# Redesigning a minibinder, one mutant at a time

Our target was a DUF6169 family protein from Niastella.

Target sequence: MYKISYDPSSGSYHFRTENGLTFLCGFRNRTRDLSPVLGIYDIEVWEFYFNSYKTDEQNDSLKKFDKRVSTCISHLIFKFLAPELRVVLYTCDSSDGRHEVRHNLFKQWFNNLVERENYTRLPIEIDQKDETLDLVASARGGIITRKDFPHMDILQKELIDKLPDIFREKIGLLQHSTSPTIST

Starting binder: HEEDEDDEEEEQEEDEEDDEQEEKFNKEYLRLEDELDELLEELERVIKEFRRSKGGSPSEKKRYKEEARELRERIDRVQKELNRAINRYP

The two are predicted to dock like this:
């Protein structure tokens, strides 16, 4: 596992890989944006985000799959889920067409969780016909939470049941805009 | 002549086999990643040309749709292969 540093000023985590990448990760609170009812029950929905960028200006580095990245991300998610009323939401960026690969990576990161048997992953897979070229526009994402989540009836009604429409709206924004925006 | 069964030689053979498997995986991973990049760039080009021409004639519109569909099918195949390779990585 790489050494993970925390930046309290931004609330983000970062680590540098052997291949010269820097990963910037964090959790953004989305509870109020998604439903005012969730906060009444002290349910916290946090969107996990990650970005990678090259910090080594050498351009001859061999691009390799790095399993230690999976270990780092799984570790962050596990630690973040310690409060029993926390839900991790993730969306797979589709701007470069690699959302299916990212979706599979999140499955692997879930499978690598410490005490995985105490958690569940609910994937969201939405396909919508694009008017352009009759192509299919896709959204991929999901949530990770404890199997014995308290107030599951509330979580189901106020978040899980709404996720497909939230993801469809995101597809529509991408089809009509260069700057996607999530509306409350 | 029995040096081949030395514990140090067995440990070296095991390390060499692990290195060979990792190198084979990395070669396949890179090939699939490069192919996916090329296909995604080509699909983006087709979409841009379609939008710039506003579809053109009915026959041009049909040609762009067919080209995009074929690229999408190839992209789907490559993405599945890439995901299978990742899932098999020890």
């Amino acid at each position: 596992m790489y050494k993970i540093s925390y930046d309290p000023s931004s609330g983000s985590y970062h680590f540098r890989t052997e291949n010269g990448l820097t990963f910037l990760c964090g959790f953004r609170n989305r509870t109020r944006d998604l439903s005012p009812v969730l906060g009444i029950y002290d349910i916290e929905v946090w969107e996990f985000y990650f970005n990678s960028y090259k910090t080594d200006e050498q351009n001859d580095s061999l691009k390799k799959f790095d399993k230690r990245v999976s270990t780092c991300i799984s570790h962050l998610i596990f630690k973040f889920l310690a409060p029993e009323l926390r839900v991790v939401l993730y969306t797979c960026d589709s701007s470069d067409g690699r959302h299916e690969v990212r979706h599979n990576l999140f499955k692997q990161w879930f499978n690598n969780l410490v005490e995985r048997e105490n958690y569940t992953r609910l994937p969201i897979e939405i396909d919508q016909k694009d008017e352009t070229l009759d192509l299919v526009a896709s959204a991929r994402g999901g949530i990770i939470t404890r199997k014995d989540f308290p107030h599951m009836d509330i979580l189901q009604k106020e978040l899980i049941d709404k996720l497909p429409d939230i993801f469809r709206e995101k597809i529509g924004l991408l089809q009509h805009s260069t700057s996607p925006t999530i509306s409350t | 002549h029995e040096e081949d069964e030395d514990d140090e030689e067995e440990e070296q053979e095991e390390d060499e086999e692990d290195d060979e498997q990792e190198e084979k995986f990395n070669k396949e991973y890179l090939r699939l990643e490069d192919e996916l990049d090329e296909l995604l760039e080509e699909l983006e080009r087709v979409i841009k040309e379609f939008r710039r021409s506003k579809g053109g004639s009915p026959s041009e519109k049909k040609r762009y749709k067919e080209e995009a569909r074929e690229l999408r099918e190839r992209i789907d195949r490559v993405q599945k292969e890439l995901n299978r390779a990742i899932n098999r990585y020890p």

Every structure and binding outcome here was a prediction from a modelled interface, not a measurement.

## 1. p.Leu43Arg

After p.Leu43Arg, the binder was predicted to hold the target about as tightly as the starting sequence, our first working design. Leucine, in the binder's first helix, only grazed target Leu135, and arginine did likewise. Binder Ala68 lost its contact with Leu135 at no evident cost. The replacement was not kept.

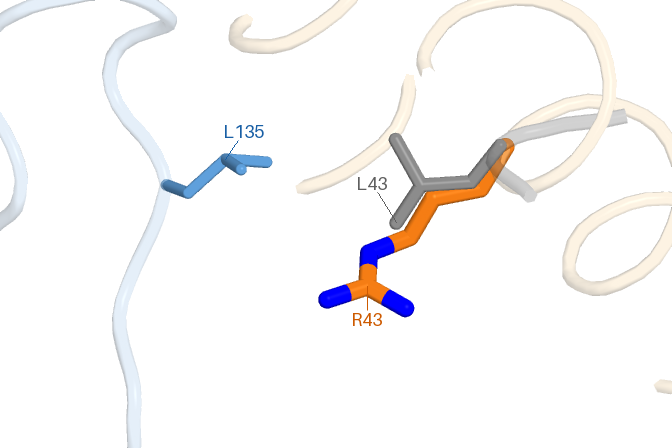
Close-up of p.Leu43Arg near target Leu135, with the old side chain gray, the new one orange and target residues blue. Here and below, any dashes link polar atoms that lie close in one sampled model; the text counts only contacts that most of the models share.

## 2. p.Tyr29Trp + p.Leu82Phe

Against the target, p.Tyr29Trp + p.Leu82Phe made for a worse predicted binder, and the pair was dropped. In the first helix, tryptophan kept tyrosine's contact with target Phe65, reached Lys64 and hydrogen-bonded to the Lys63 backbone. In the second, phenylalanine rested on target Val101, as leucine had.

Despite other gains, binder Ile86 lost target Phe65, and binder Asn87 lost its hydrogen bond to target Asn104. The larger rings may have displaced their neighbours, though neither could be blamed individually.

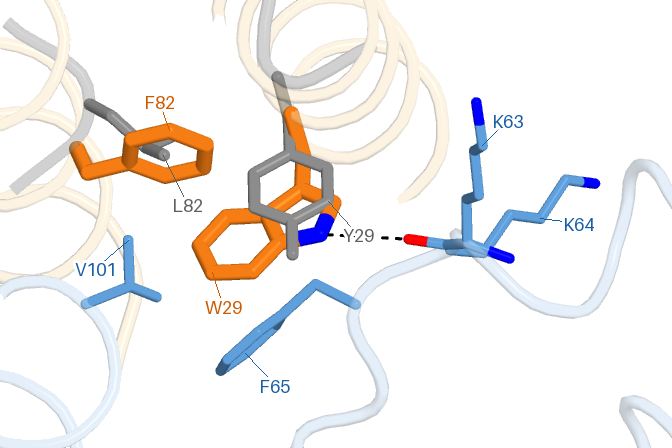
The p.Tyr29Trp + p.Leu82Phe sites with target Lys63, Lys64, Phe65 and Val101.

## 3. p.Glu10Asn + p.Arg72Met

Should p.Glu10Asn + p.Arg72Met be adopted, the prediction ran, the target would be held more tightly. Position 10, in the first helix, made no lasting contact before or after. In the second helix, arginine's hydrogen bond to the target Val136 backbone gave way to methionine lying against Leu135.

A flexible, nonpolar side chain suits a leucine neighbour, which offered a plausible explanation, but the replacements were never separated. Both entered the working design.

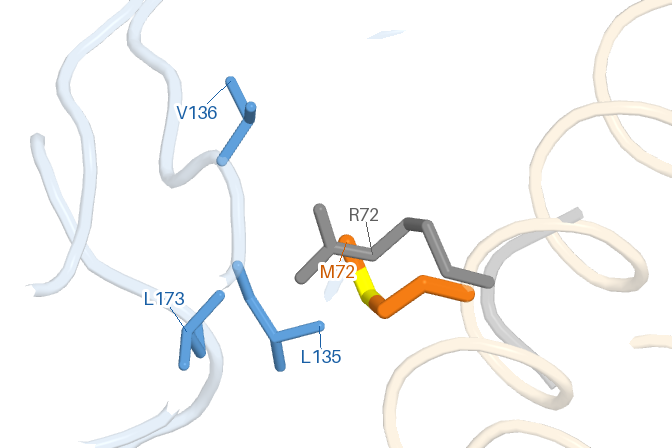
The p.Arg72Met site with target Leu135, Val136 and Leu173.

## 4. p.Leu30Ser

For p.Leu30Ser, predicted affinity came back flat. Serine touched target Lys63 from the first helix, just as leucine had, and binder Lys65 gained a salt bridge to target Asp134. A large hydrophobic side chain seemed unnecessary here, but without an advantage for serine, leucine stayed.

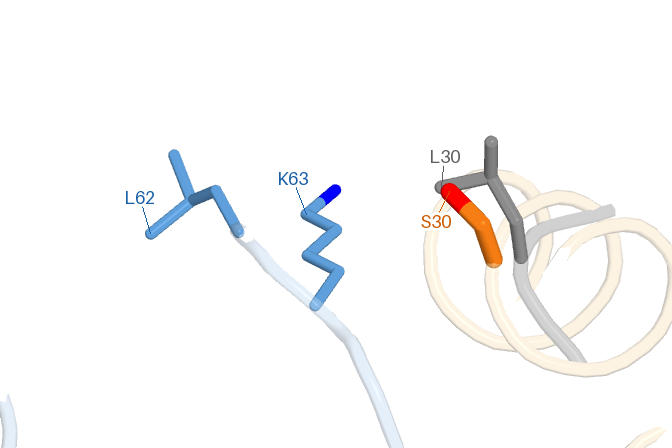
The p.Leu30Ser site beside target Leu62 and Lys63.

## 5. p.Pro90Met

The p.Pro90Met mutant was predicted to bind more readily than the working design, and took its place. At the binder's terminal loop position, proline had made a backbone hydrogen bond to target Lys67. Methionine instead settled against target Phe65 and Gln108, while binder Tyr89 also gained contact with Phe65.

Covering that aromatic ring probably outweighed the lost hydrogen bond and the contacts that slipped elsewhere.

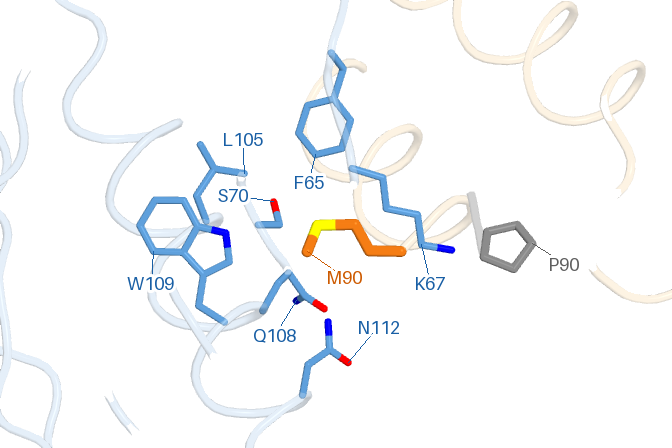
The p.Pro90Met site with target residues including Phe65, Lys67 and Gln108.

## 6. p.Ala68Val + p.Met90Lys

After p.Ala68Val + p.Met90Lys, the modelled hold was far looser than the working design's, and neither replacement survived. Valine, in the second helix, pressed on target Leu135, which alanine had only brushed, but binder Met72 lost Leu135 and binder Lys65 lost target Leu133. Lysine at position 90 gave up target Phe65 and Gln108 for a backbone hydrogen bond to Lys67.

Crowding by valine, the loss of methionine's packing, or both could have been responsible.

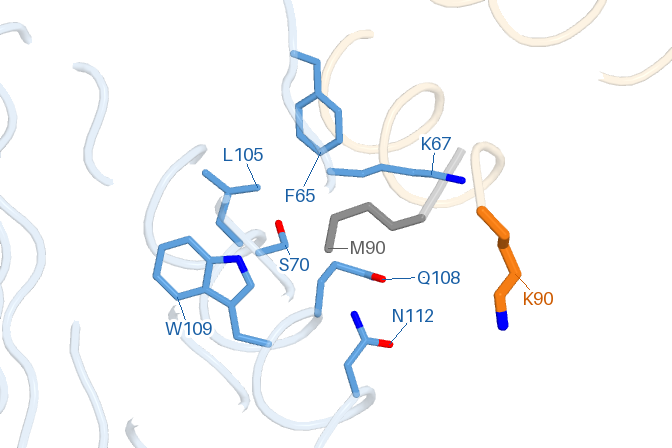
The p.Met90Lys site with target residues including Phe65, Lys67 and Gln108.

## 7. p.Leu40Ile + p.Gln79Leu

Against the target, p.Leu40Ile + p.Gln79Leu left predicted binding essentially unchanged. In the first helix, position 40 exchanged target Arg98 for Leu174. In the second, glutamine had skimmed target Gly97, Arg98, Glu100 and Val101, whereas leucine skimmed only Gly97 and Val101. Contacts seemed to have been traded rather than strengthened, and the working design stood.

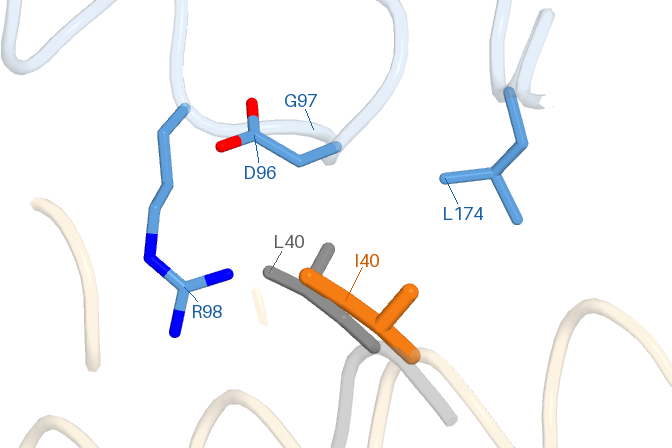
The p.Leu40Ile site with target Asp96, Gly97, Arg98 and Leu174.

## 8. p.Asn83Tyr

Were p.Asn83Tyr adopted, the target was expected to be held more weakly. Asparagine, in the second helix, both touched and hydrogen-bonded to target Asn104. Tyrosine spread across target Asn104, Lys107 and Gln108, but that hydrogen bond vanished, as did the one from binder Asn87 to Asn104.

Broader contact apparently could not make up for well-matched amide groups, so asparagine remained.

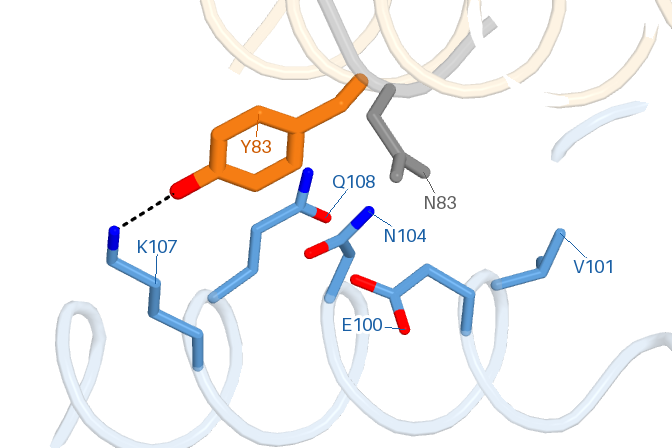
The p.Asn83Tyr site with target residues including Asn104, Lys107 and Gln108.

## 9. p.Leu40Met

For p.Leu40Met, predicted affinity went up. Leucine had leaned on target Arg98, while methionine lay against Asp96 and Gly97 in the neighbouring loop. Binder Glu33 gained a backbone hydrogen bond to target Arg98, and binder Gln79 gained packing and a hydrogen bond at the target Gly97 backbone.

The longer, unbranched chain may have fitted this loop better than leucine or isoleucine did. It joined the working design.

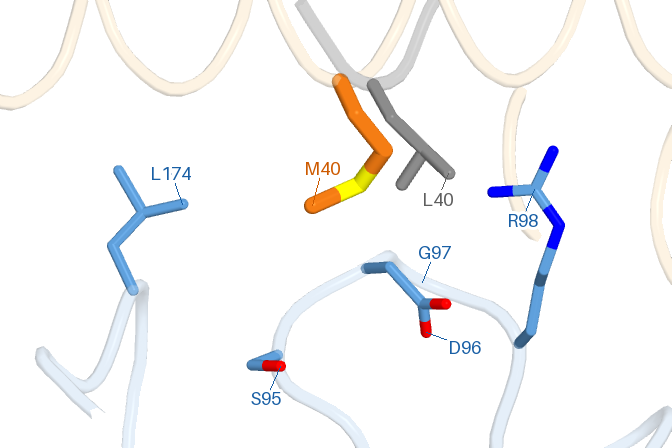
The p.Leu40Met site with target residues including Asp96, Gly97 and Arg98.

## 10. p.Arg69Lys

The p.Arg69Lys mutant was computed to bind about as readily as the working design. Arginine, in the second helix, formed a salt bridge with target Asp134 and rested on Leu135. Lysine lost the bridge and scarcely reached Leu135, suggesting that these contacts contributed little. Arginine was retained.

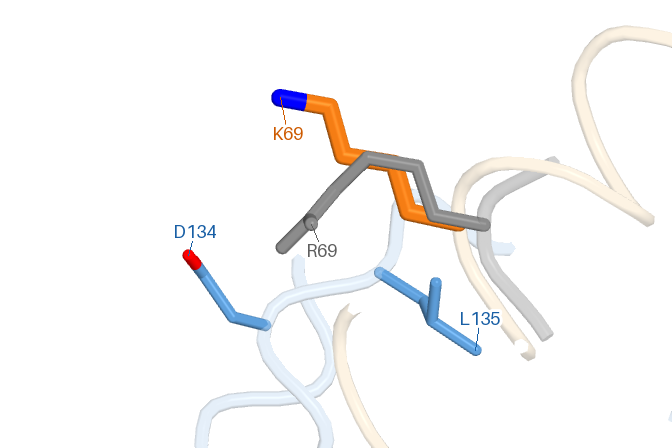
The p.Arg69Lys site beside target Asp134 and Leu135.

## 11. p.Tyr29Val + p.Tyr89Asp

After p.Tyr29Val + p.Tyr89Asp, the binder's predicted grip was far looser, and the pair was discarded. Binder Tyr29 had covered target Lys63, Lys64 and Phe65, whereas valine made no stable contact. Near the end of the second helix, Tyr89 had engaged target Phe65 and Lys67, whereas aspartate formed a salt bridge with Lys63.

Binder Phe25 also lost target Phe65, and binder Leu30 and Asp34 lost target Lys63. Dismantling the aromatic cluster around Phe65 was the likely cause, though each replacement's share remained unknown.

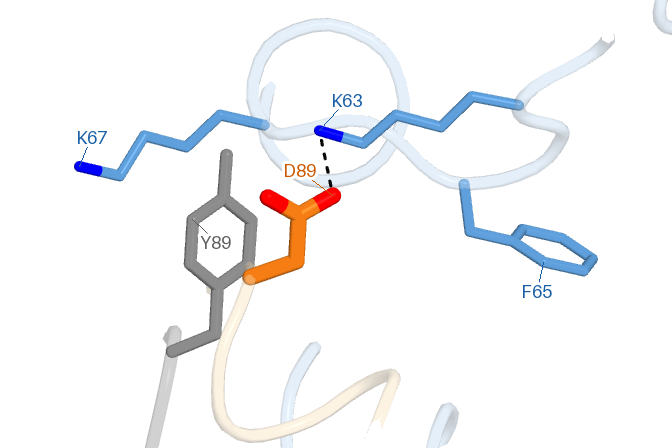
The p.Tyr89Asp site with target Lys63, Phe65 and Lys67.

## 12. p.Glu9Gly

Against the target, p.Glu9Gly made for a practically unchanged binder in the prediction. Neither residue kept up any target contact from this early position in the first helix. Glycine can destabilize helices, but no binding penalty was evident. The working design kept glutamate.

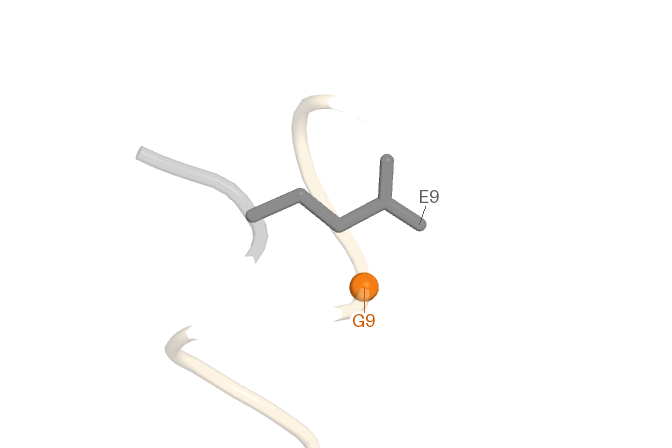
The p.Glu9Gly site, with no target residue near enough to draw.

## 13. p.Glu44Arg

Should p.Glu44Arg be adopted, the model indicated, the target would be held about equally tightly. Glutamate, in the first helix, had no regular partner, while arginine hydrogen-bonded to the target Ser95 backbone. Such a bond may merely replace one with water, and the replacement was not carried forward.

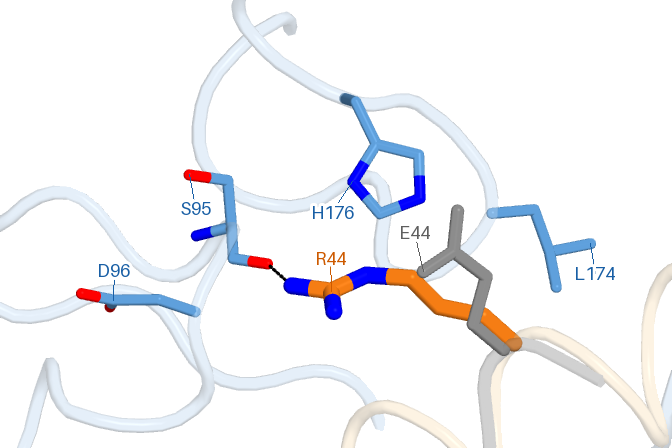
The p.Glu44Arg site with target Ser95, Asp96, Leu174 and His176.

## 14. p.Glu44Arg + p.Arg69Lys

For p.Glu44Arg + p.Arg69Lys, computed affinity stayed level. Binder Arg44 again reached the target Ser95 backbone, while Lys69 kept contact with target Leu135 but lacked arginine's salt bridge to Asp134. Two individually neutral replacements thus remained neutral together, and neither was kept.

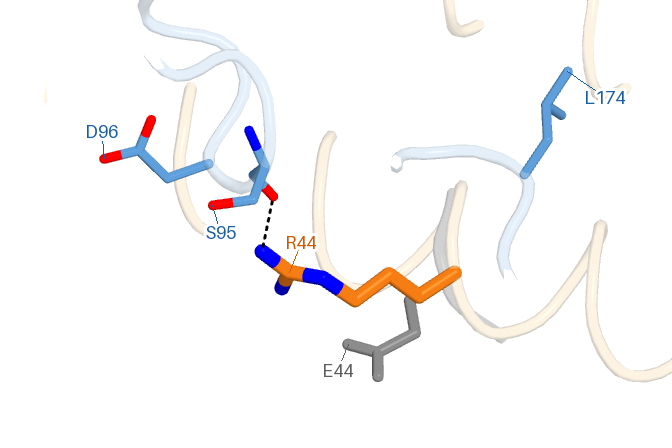
The p.Glu44Arg site with target Ser95, Asp96 and Leu174.

## 15. p.Glu44Arg + p.Tyr89Phe

The p.Glu44Arg + p.Tyr89Phe mutant was predicted to associate about as readily as the working design, which stayed in place. Arginine added its bond to target Ser95 and a contact with Leu174. Phenylalanine preserved tyrosine's packing against target Phe65 and Lys67, along with the backbone hydrogen bond to Lys67. The hydroxyl at position 89 therefore appeared dispensable.

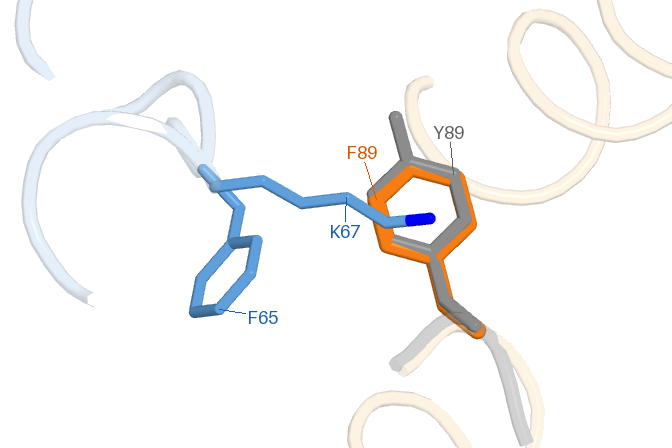
The p.Tyr89Phe site beside target Phe65 and Lys67.

## 16. p.Glu33Asp + p.Ile47Val

After p.Glu33Asp + p.Ile47Val, the modelled binder held on about as tightly as before. Both replacements shortened side chains in the first helix. Aspartate maintained glutamate's salt bridge and backbone hydrogen bond to target Arg98. Valine stayed on target Leu133 and exchanged Leu173 for Leu174. Chemical character seemed to matter more than length, and the working design went unaltered.

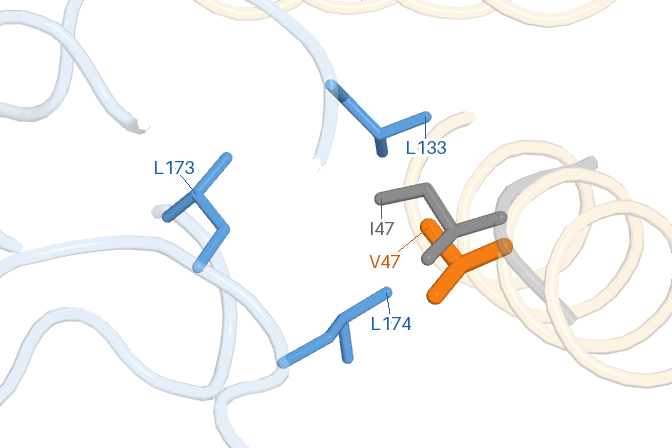
The p.Ile47Val site with target Leu133, Leu173 and Leu174.

## 17. p.Met72Gln

Against the target, p.Met72Gln made for much the same predicted binding, and methionine stayed. Glutamine kept the packing against target Leu135 and added a hydrogen bond to the Val136 backbone, like the original arginine's. So this position apparently did not require a nonpolar residue. What methionine and glutamine shared, and arginine had lacked, was contact with Leu135.

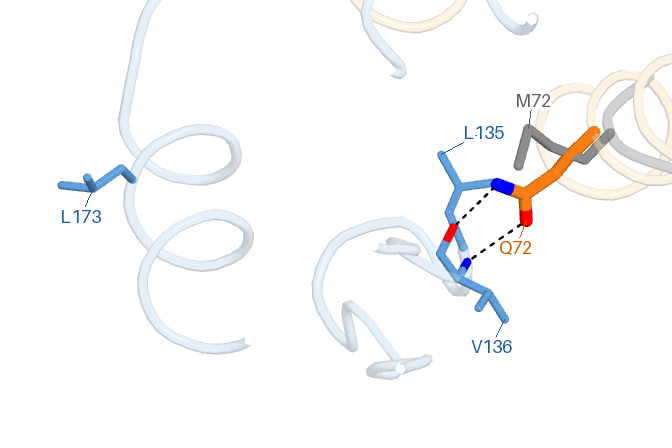
The p.Met72Gln site with target Leu135, Val136 and Leu173.

## 18. p.Phe50Leu + p.Leu82Ile

Were p.Phe50Leu + p.Leu82Ile adopted, the expected hold would be about the same. In the first helix, leucine kept phenylalanine's contact with target Leu133 but lost Thr132. In the second, isoleucine took over leucine's place on target Val101. Both sites seemed tolerant of modest hydrophobic exchanges, and neither replacement was taken up.

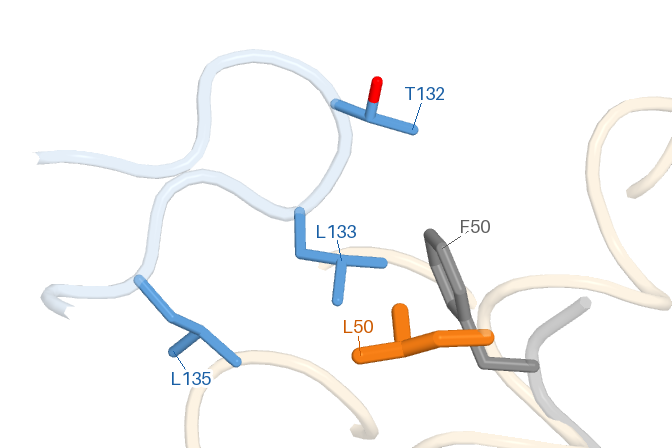
The p.Phe50Leu site with target Thr132, Leu133 and Leu135.

## What the predictions favored

The best design carried p.Glu10Asn + p.Leu40Met + p.Arg72Met + p.Pro90Met. It was predicted to bind far better than the start, with a confidently modelled interface.

Final binder: HEEDEDDEENEQEEDEEDDEQEEKFNKEYLRLEDELDELMEELERVIKEFRRSKGGSPSEKKRYKEEARELMERIDRVQKELNRAINRYM

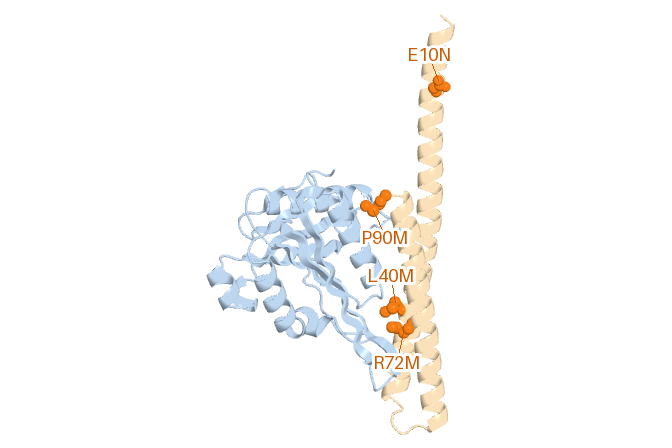
The whole final complex, with the target pale blue, the binder pale orange and side chains differing from the start as orange spheres.

So what did this target want? The predictions favored surrounding target Phe65 with aromatic and nonpolar side chains, supplied by binder Phe25, Tyr29, Ile86, Met90 and either tyrosine or phenylalanine at 89. Nearby, they favored small amides at binder positions 83 and 87, hydrogen-bonded to target Asn104.

In the middle of the interface, acidic binder residues at 33 and 37 paired with target Arg98, and methionine at 40 was preferred against target Asp96 and Gly97. Farther along, hydrophobic binder residues at 47 and 50 covered target Leu133, while methionine or glutamine at 72 served against target Leu135. Adding a hydrogen bond at binder position 44 or removing the salt bridge at 69 changed little.

The predictions argued against tyrosine at binder position 83 and against three pairs: larger rings at 29 and 82, valine at 68 with lysine at 90, and loss of the rings at 29 and 89. The two largest predicted setbacks both stripped packing from target Phe65, making that cluster the likeliest one to be worth protecting.